The target is a YozE SAM-like domain-containing protein from Eubacterium.

Target sequence: MGEKVLFKEWLCARYSGDASYFGDLAKDVAEDKGFPDDGSADDFISYIESQGASEEALKVMSDAYALFMKGDN

Starting antibody Fv, numbered sequentially along each chain: VH: QVQLVQSGAEVKKPGASVKVSCKGSGYTFDGHYIHWVRQAPGQRLEWIGEILPGYSTTKYNQKFKGRVTLTVDISASTAYMELSSLRSEDTAVYYCARNRFIRGYVLSIWGQGTLVTVSS VL: DVVMTQSPLSLPVTPGEPASISCRSSQSLVNKYGNSMLNWYLQKPGQSPQLLIYGVSNRASGVPDRFSGSGSGTDFTLKISRVEAEDVGVYYCMQNLQSPLTFGQGTKVEIK

Predicted structure:
């Protein structure tokens, strides 16, 4: 595994067409001009929390990042 | 093609109740707030309340306290707003709207509206 | 409740001219992270409201760049650089800092 992919790119490429929580997240992240291009889980969670995200959206972001870190990054 | 489709127009007498439905499609229904907003003829938009379907967590505008109930049927991807003890000033178009997932109270998708007329 | 006040309430415009709509809140809309929680909606004749601007200045998908939003705290402005016939309707600001969510009175933009 020599290739690095940013979380935003991974999420949007993998889930934007999916009818799921990750799909919902990916669509919104792709449309949000202020969403960070790169960062840690805490950076992304803090960003959407600062924008008024629901507790469910915070949890889905955390879960998506955890999946990203397991082996597909 | 995220959509919210509402039930048809209603005519009610004062003192009755009305239940408006809002069916969501094209997204994960239980993870997004559904907000209810009304607009009386010639008046501004007025927020009624919100529900997060997966938890049935509700919040209501105090103006409607005791008269409004928000519910969901997750298996039908449908939200409901019931308004009781109707008065003539409750005549309005009632909208449901869904928030953006990562921006809590940004109402990005709206239903077509349901006219509720209260007259004797 | 946060009171939202728009001006003007009626704005007749000539096509191609700029338009400017003011929105003021009765209290600061800045959240604990420093972001102003203010959105703009357009309700075209016979239609549901549609999201135009969120987070003060971010255009929603499909919204032309002739629309711009600015401001902070309690004072906000929506500008249309060159009004087109399709821009007619009622413009509402809405605060989403706290419940109940509250809207301005609306500004009716029409071609004169």
């Amino acid at each position: 595994m020599g290739e690095k992919v940013l979380f935003k790119e991974w999420l949007c490429a993998r889930y934007s067409g999916d009818a799921s929580y990750f799909g919902d997240l990916a669509k919104d992240v792709a449309e949000d001009k202020g969403f960070p291009d790169d960062g840690s889980a805490d950076d992304f969670i803090s960003y959407i929390e600062s924008q008024g995200a629901s507790e469910e959206a915070l949890k889905v972001m955390s879960d998506a990042y955890a999946l990203f870190m397991k082996g597909d990054n | 093609q995220v959509q919210l489709v509402q039930s048809g127009a209603e005519v009610k007498k004062p003192g009755a109740s009305v239940k408006v439905s809002c069916k969501g499609s094209g997204y994960t229904f239980d993870g997004h707030y559904i907000h209810w907003v009304r607009q009386a003829p010639g008046q501004r938009l007025e927020w009624i309340g919100e529900i997060l379907p997966g938890y049935s967590t509700t919040k209501y505008n105090q103006k409607f306290k005791g008269r409004v109930t928000l519910t969901v049927d997750i298996s039908a991807s449908t939200a409901y707003m019931e308004l009781s003890s109707l008065r003539s000033e409750d005549t309005a178009v009632y909208y449901c709207a869904r928030n953006r997932f990562i921006r809590g109270y940004v109402l990005s998708i709206w239903g077509q509206g349901t006219l509720v007329t209260v007259s004797s | 409740d946060v009171v939202m006040t728009q001006s003007p309430l009626s704005l007749p415009v000539t096509p191609g001219e700029p338009a400017s709509i003011s929105c003021r809140s009765s209290q600061s809309l800045v959240n604990k992270y420093g972001n102003s929680m203010l959105n703009w909606y357009l309700q075209k004749p016979g239609q549901s409201p549609q999201l135009l601007i969120y987070g003060v200045s971010n255009r929603a998908s499909g919204v032309p760049d002739r629309f711009s939003g600015s401001g902070s705290g309690t004072d906000f402005t929506l500008k249309i650089s060159r009004v087109e016939a399709e821009d007619v309707g009622v413009y509402y600001c809405m605060q989403n800092l706290q419940s109940p969510l509250t809207f301005g009175q609306g500004t009716k933009v029409e071609i004169k």

Every structure and binding outcome here is a prediction from a modeled interface, not a measurement.

## Trial 1: heavy I102Y

Heavy I102Y, in CDR-H3, leaves predicted binding about the same. Isoleucine rests against target Asp28, Asp32 and Ile48. Tyrosine also reaches target Leu25, Val29 and Ala53 and adds hydrogen bonds, but neighboring heavy Arg103 loses its bonds to target Tyr47 and Gln51. The gains and losses may cancel, and isoleucine stays.

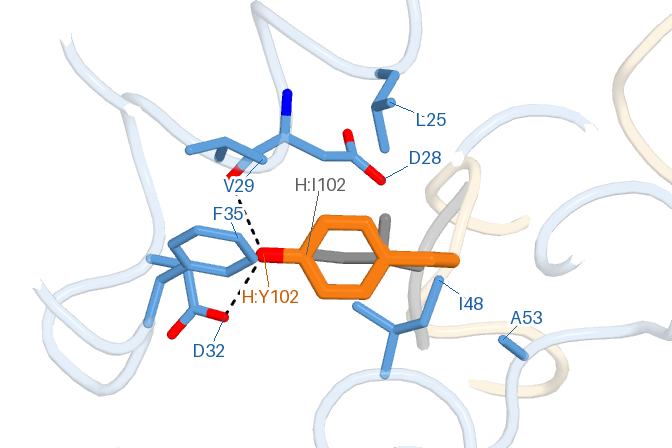
Heavy I102Y, with the old side chain gray, the new one orange, and target Leu25, Asp28, Val29, Asp32, Phe35, Ile48 and Ala53 blue. In every panel, a dashed line is a polar contact in that particular model; the text follows the consensus of the predictions, so the two can differ.

## Trial 2: heavy Y55L + heavy R103S

Heavy Y55L + heavy R103S is a predicted loss. In the working design, heavy Tyr55 in CDR-H2 hydrogen-bonds to target Glu56, while heavy Arg103 forms a salt bridge with target Asp32 and hydrogen bonds with Tyr47 and Gln51. Leucine and serine seem ill equipped to replace these interactions, but the variant cannot be placed reliably, and neither change can be blamed alone.

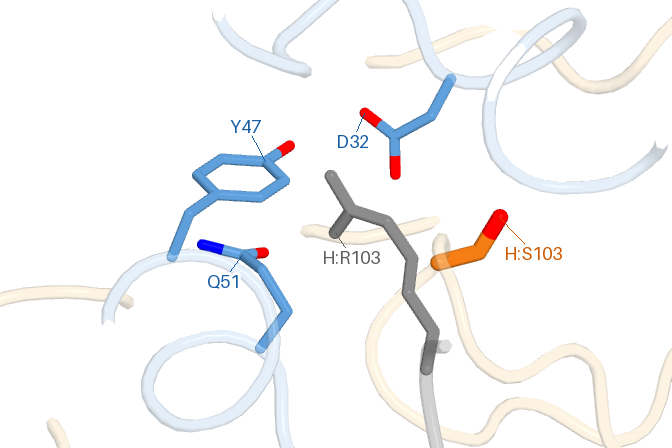
Heavy R103S laid onto the earlier design's pose, beside target Asp32, Tyr47 and Gln51.

## Trial 3: heavy F101Y

With heavy F101Y, predicted binding holds steady. This CDR-H3 phenylalanine lies against the target's helices at Tyr21, Asp24, Leu25, Asp28, Ala57 and Val60. Tyrosine keeps all of these but Tyr21, suggesting that the shared ring does the work and the hydroxyl adds little. Phenylalanine stays.

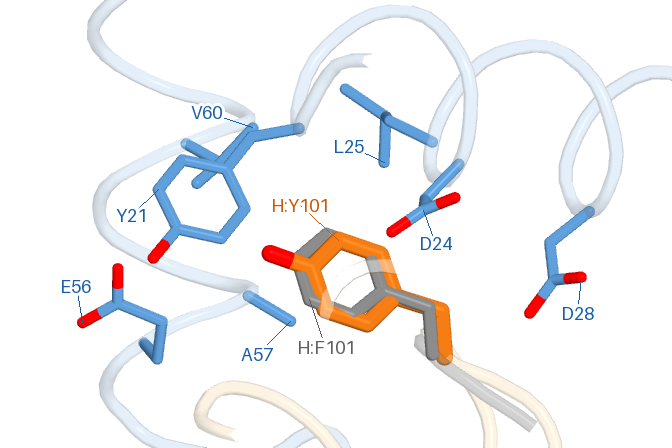
Heavy F101Y among target Tyr21, Asp24, Leu25, Asp28, Glu56, Ala57 and Val60.

## Trial 4: heavy F101N

Heavy F101N makes the antibody far less likely to bind, by the model. No dependable complex emerges, so the new contacts are unknown. A small polar amide is probably a poor substitute for a ring covering the nonpolar target residues Leu25, Ala57 and Val60.

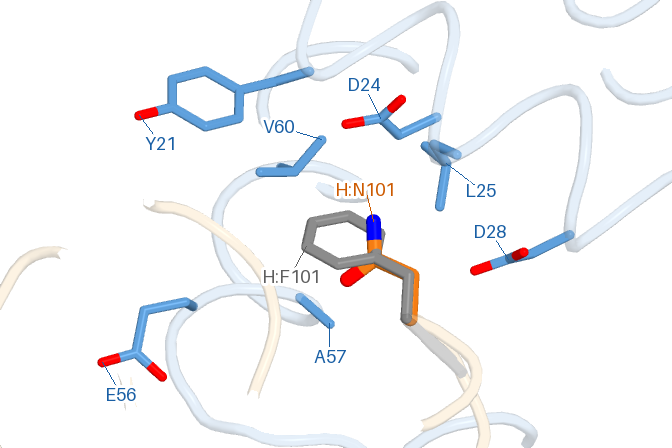
Heavy F101N with target Tyr21, Asp24, Leu25, Asp28, Glu56, Ala57 and Val60.

## Trial 5: heavy Y27D + heavy D30M

The CDR-H1 pair heavy Y27D + heavy D30M makes little predicted difference and is not kept. The new aspartate puts negative charge near target Asp24, and methionine gives up a hydrogen bond to target Tyr21. Heavy Thr28 also loses some contact. New links from heavy His32 to target Asp24 and heavy Arg100 to target Asp28 may compensate.

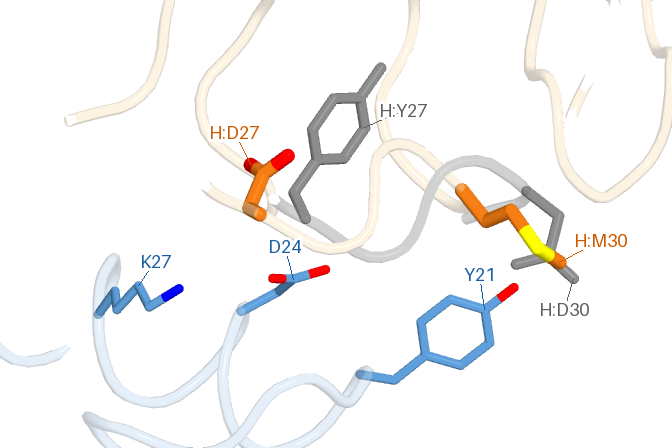
Heavy Y27D + heavy D30M near target Tyr21, Asp24 and Lys27.

## Trial 6: heavy R100M + light N35V

Predicted binding is stronger with heavy R100M + light N35V, and both join the working design. Heavy Arg100's salt bridge to target Glu31 disappears, as does light Asn35's hydrogen bond to the target Ser50 backbone. Their nonpolar replacements only graze the target. Heavy His32 gains a hydrogen bond to target Asp24, but heavy Tyr55 loses its bond to target Glu56. These contacts neither explain the gain nor show which change supplies it.

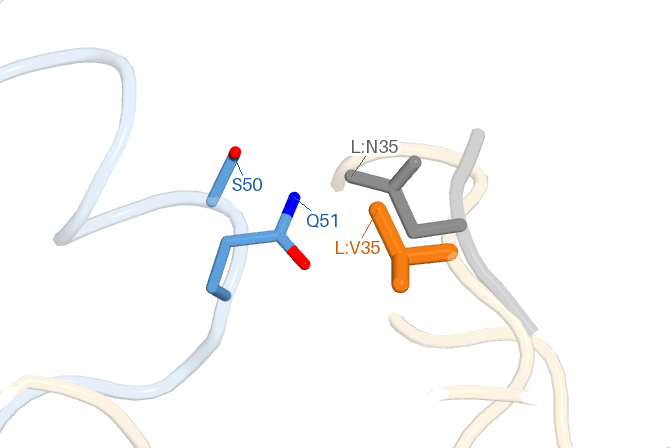
Light N35V beside target Ser50 and Gln51.

## Trial 7: heavy T28N + light Y33H

Heavy T28N + light Y33H is predicted to match the working design and is set aside. Like threonine, asparagine hydrogen-bonds to target Asp24 and the Ser20 backbone. In CDR-L1, histidine retains tyrosine's packing against target Ser50 but loses its contact with Glu49, including a hydrogen bond. That bond appears dispensable, at least in this pairing.

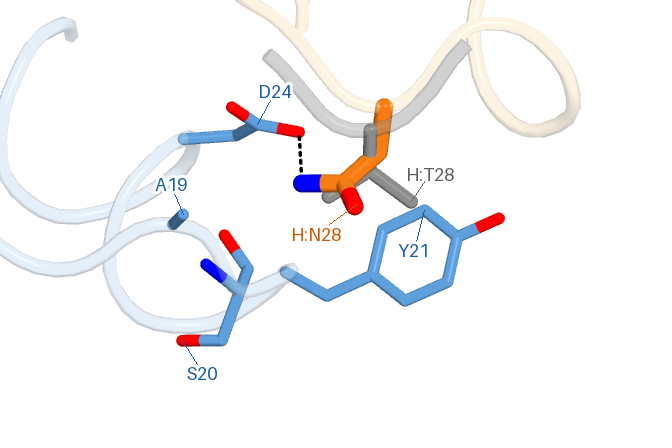
Heavy T28N with target Ala19, Ser20, Tyr21 and Asp24.

## Trial 8: heavy F101G

Heavy F101G brings a large predicted loss, and the model finds no convincing bound arrangement. Glycine leaves nothing to cover target Leu25, Ala57 and Val60. It may also loosen the stretch of CDR-H3 backbone that bonds to target Asp28.

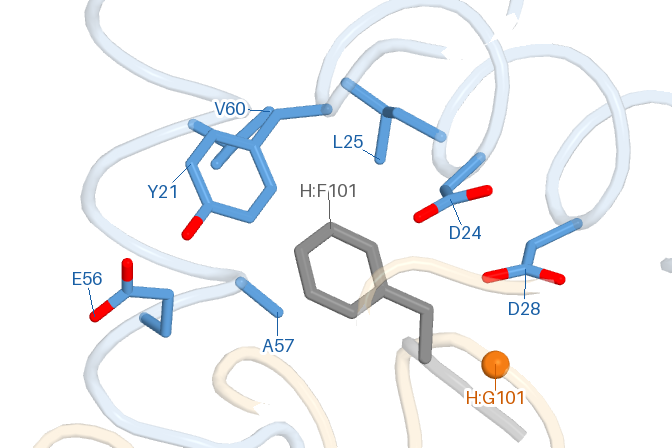
Heavy F101G with target Tyr21, Asp24, Leu25, Asp28, Glu56, Ala57 and Val60.

## Trial 9: heavy G104S

Heavy G104S is a predicted gain and is carried forward. Serine preserves glycine's backbone hydrogen bond with target Gly52, while its hydroxyl adds bonds to the backbone of Gly52 and Ser54. Nearby, heavy Ile102 gains a backbone bond with target Ala53. Closer pairing with this target loop plausibly outweighs the contacts lost at target Asp24 and Asp32.

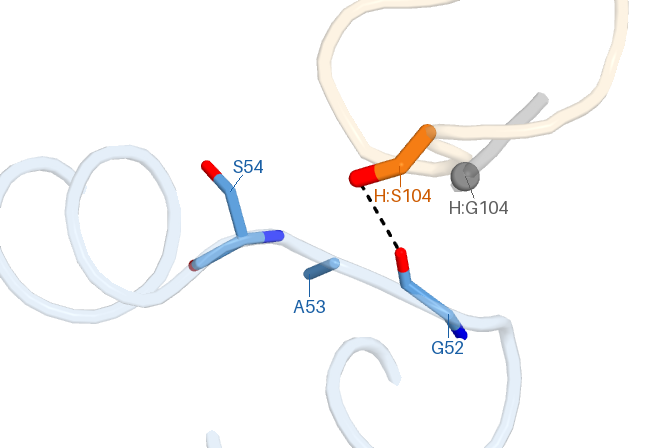
Heavy G104S beside target Gly52, Ala53 and Ser54.

## Trial 10: light N31H

After light N31H, predicted binding is much weaker. Asparagine hydrogen-bonds to the backbone of target Ser50, whereas histidine hardly meets that residue. Light Tyr33 also loses its bond to target Glu49. The bulkier ring probably cannot reproduce the amide's geometry near the end of this target helix.

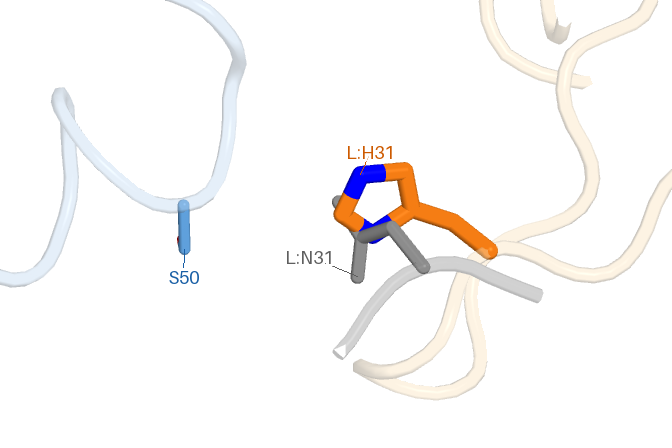
Light N31H next to target Ser50.

## Trial 11: heavy L52D

By the model, heavy L52D makes the antibody more likely to bind, so it enters the working design. This CDR-H2 leucine only brushes target Glu56, and aspartate places a like charge near it, which is normally unfavorable. Elsewhere, light Val35 settles against target Ser50 and heavy Phe101 loses contact with target Tyr21. The contacts offer no clear explanation.

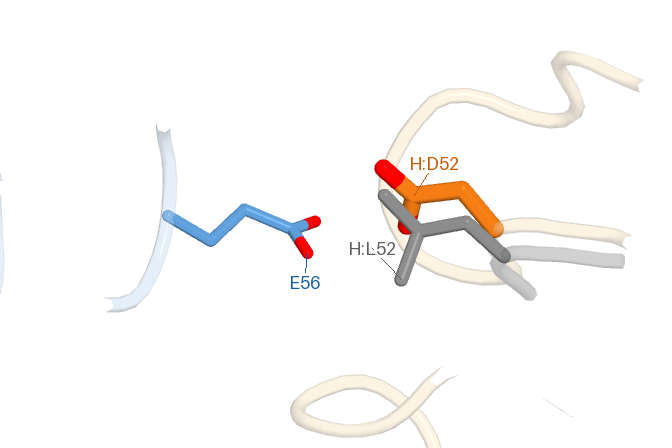
Heavy L52D near target Glu56.

## Trial 12: heavy F101H

Heavy F101H sharply weakens predicted binding. Histidine still lies against target Asp24, Leu25 and Val60 and even hydrogen-bonds to the Leu25 backbone, but it loses Ala57. Since tyrosine is tolerated here and asparagine and glycine are not, the site seems to need a large, mostly nonpolar ring.

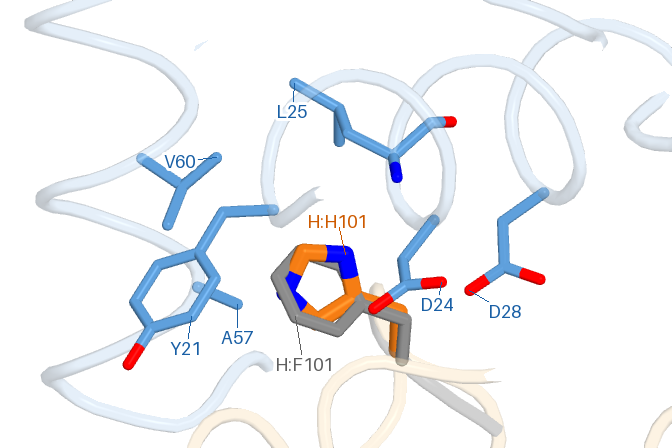
Heavy F101H among target Tyr21, Asp24, Leu25, Asp28, Ala57 and Val60.

## Trial 13: light M37Q

Light M37Q has no appreciable effect on predicted binding. Methionine skims target Gln51 and glutamine skims Ser50, so this CDR-L1 position probably contributes little with either side chain. The working design keeps methionine.

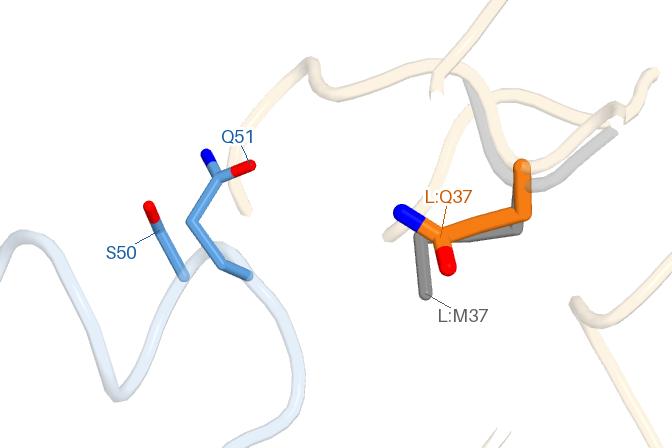
Light M37Q with target Ser50 and Gln51.

## Trial 14: light Y33N

A large predicted loss follows light Y33N. Asparagine still touches target Ser50 but loses tyrosine's packing and hydrogen bond with Glu49, and light Val35 slips off target Ser50. Histidine also loses the Glu49 contacts in trial 7 without a net penalty, so an aromatic ring may matter more than the bond, although that trial includes a second change.

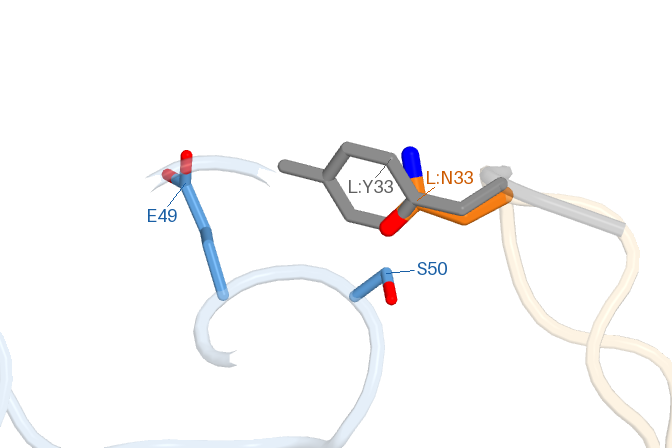
Light Y33N beside target Glu49 and Ser50.

## Trial 15: heavy Y55R

Predicted binding is essentially unchanged by heavy Y55R, and tyrosine stays. Tyrosine leans on target Glu56, while arginine leans on neighboring Glu55 without forming a salt bridge. Simply bringing positive charge to this acidic stretch does not appear to help.

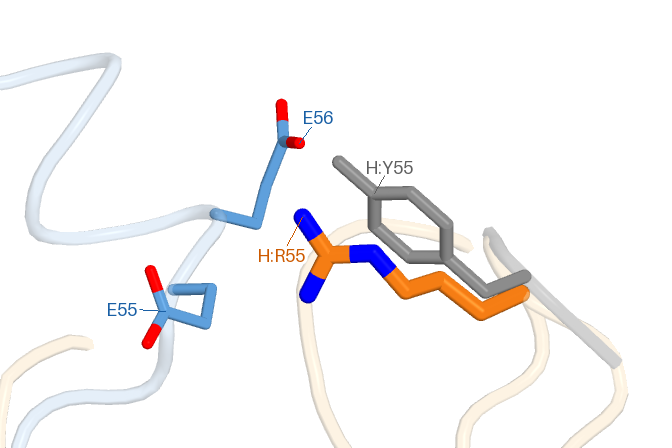
Heavy Y55R near target Glu55 and Glu56.

## Trial 16: heavy Y33P

Heavy Y33P leaves the design far less likely to bind, by the model. This CDR-H1 tyrosine rests on target Ser54, while proline makes no lasting contact. Heavy Ser104 also loses its bond to the target Ser54 backbone. Both the missing aromatic ring and proline's constraint on the backbone could contribute.

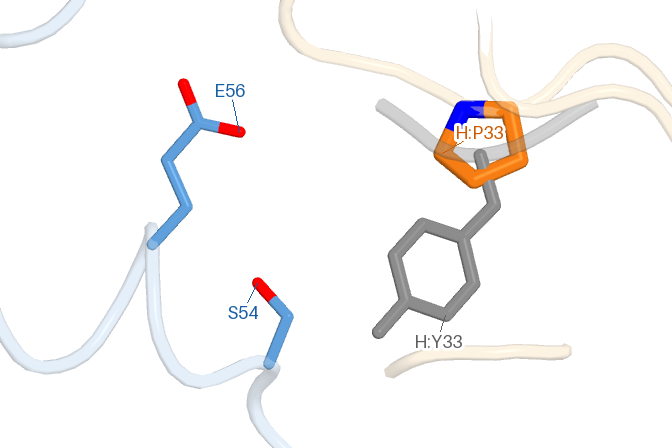
Heavy Y33P with target Ser54 and Glu56.

## Trial 17: heavy S104T

Heavy S104T strengthens predicted binding and is kept. Threonine makes the same hydrogen bonds to target Gly52 and Ser54 as serine, so the contacts do not account for the difference. Its extra methyl group may help hold the hydroxyl in a bonding orientation.

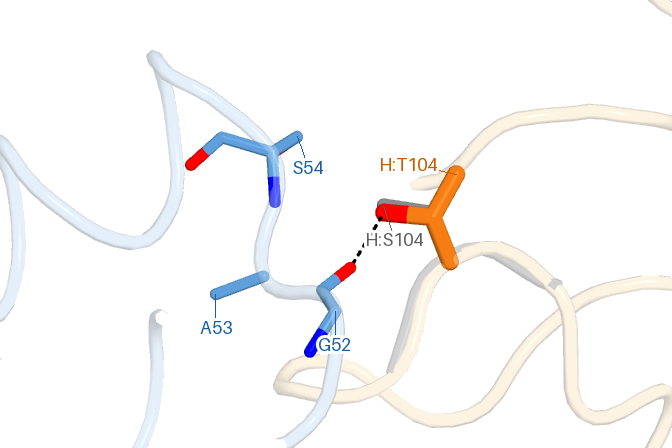
Heavy S104T beside target Gly52, Ala53 and Ser54.

## The final design and what the target wants

The best design carries heavy L52D + heavy R100M + heavy G104T + light N35V, and its predicted binding is far stronger than the starting antibody's.

Final sequences: VH: QVQLVQSGAEVKKPGASVKVSCKGSGYTFDGHYIHWVRQAPGQRLEWIGEIDPGYSTTKYNQKFKGRVTLTVDISASTAYMELSSLRSEDTAVYYCARNMFIRTYVLSIWGQGTLVTVSS VL: DVVMTQSPLSLPVTPGEPASISCRSSQSLVNKYGVSMLNWYLQKPGQSPQLLIYGVSNRASGVPDRFSGSGSGTDFTLKISRVEAEDVGVYYCMQNLQSPLTFGQGTKVEIK

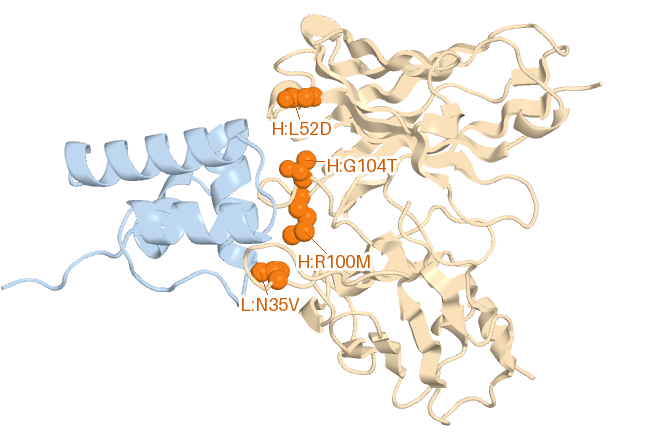
The final complex, with the target pale blue, the binder pale orange and side chains that differ from the start as orange spheres.

The predictions favor an interface centered on CDR-H3. Heavy position 101 wants phenylalanine or tyrosine over target Leu25, Ala57 and Val60. Heavy position 104 wants a small hydroxyl-bearing side chain, preferably threonine, against the backbone of the target's Gly52 to Ser54 loop. Between them, heavy Ile102 supplies packing and backbone bonds, and heavy Arg103 pairs with target Asp32, though its contribution is never tested alone.

Around that center, the model favors light Asn31 bonded to the target Ser50 backbone, an aromatic residue at light position 33, and tyrosine over proline at heavy position 33. It also prefers heavy Asp52 and the pair of heavy Met100 and light Val35, for reasons the contacts leave unclear.

The predictions argue against glycine, asparagine or histidine at heavy position 101, histidine at light position 31 and asparagine at light position 33. They also caution against designing by charge alone: on this acidic surface, arginine at heavy position 55 brings no predicted gain, while aspartate at heavy position 52 does.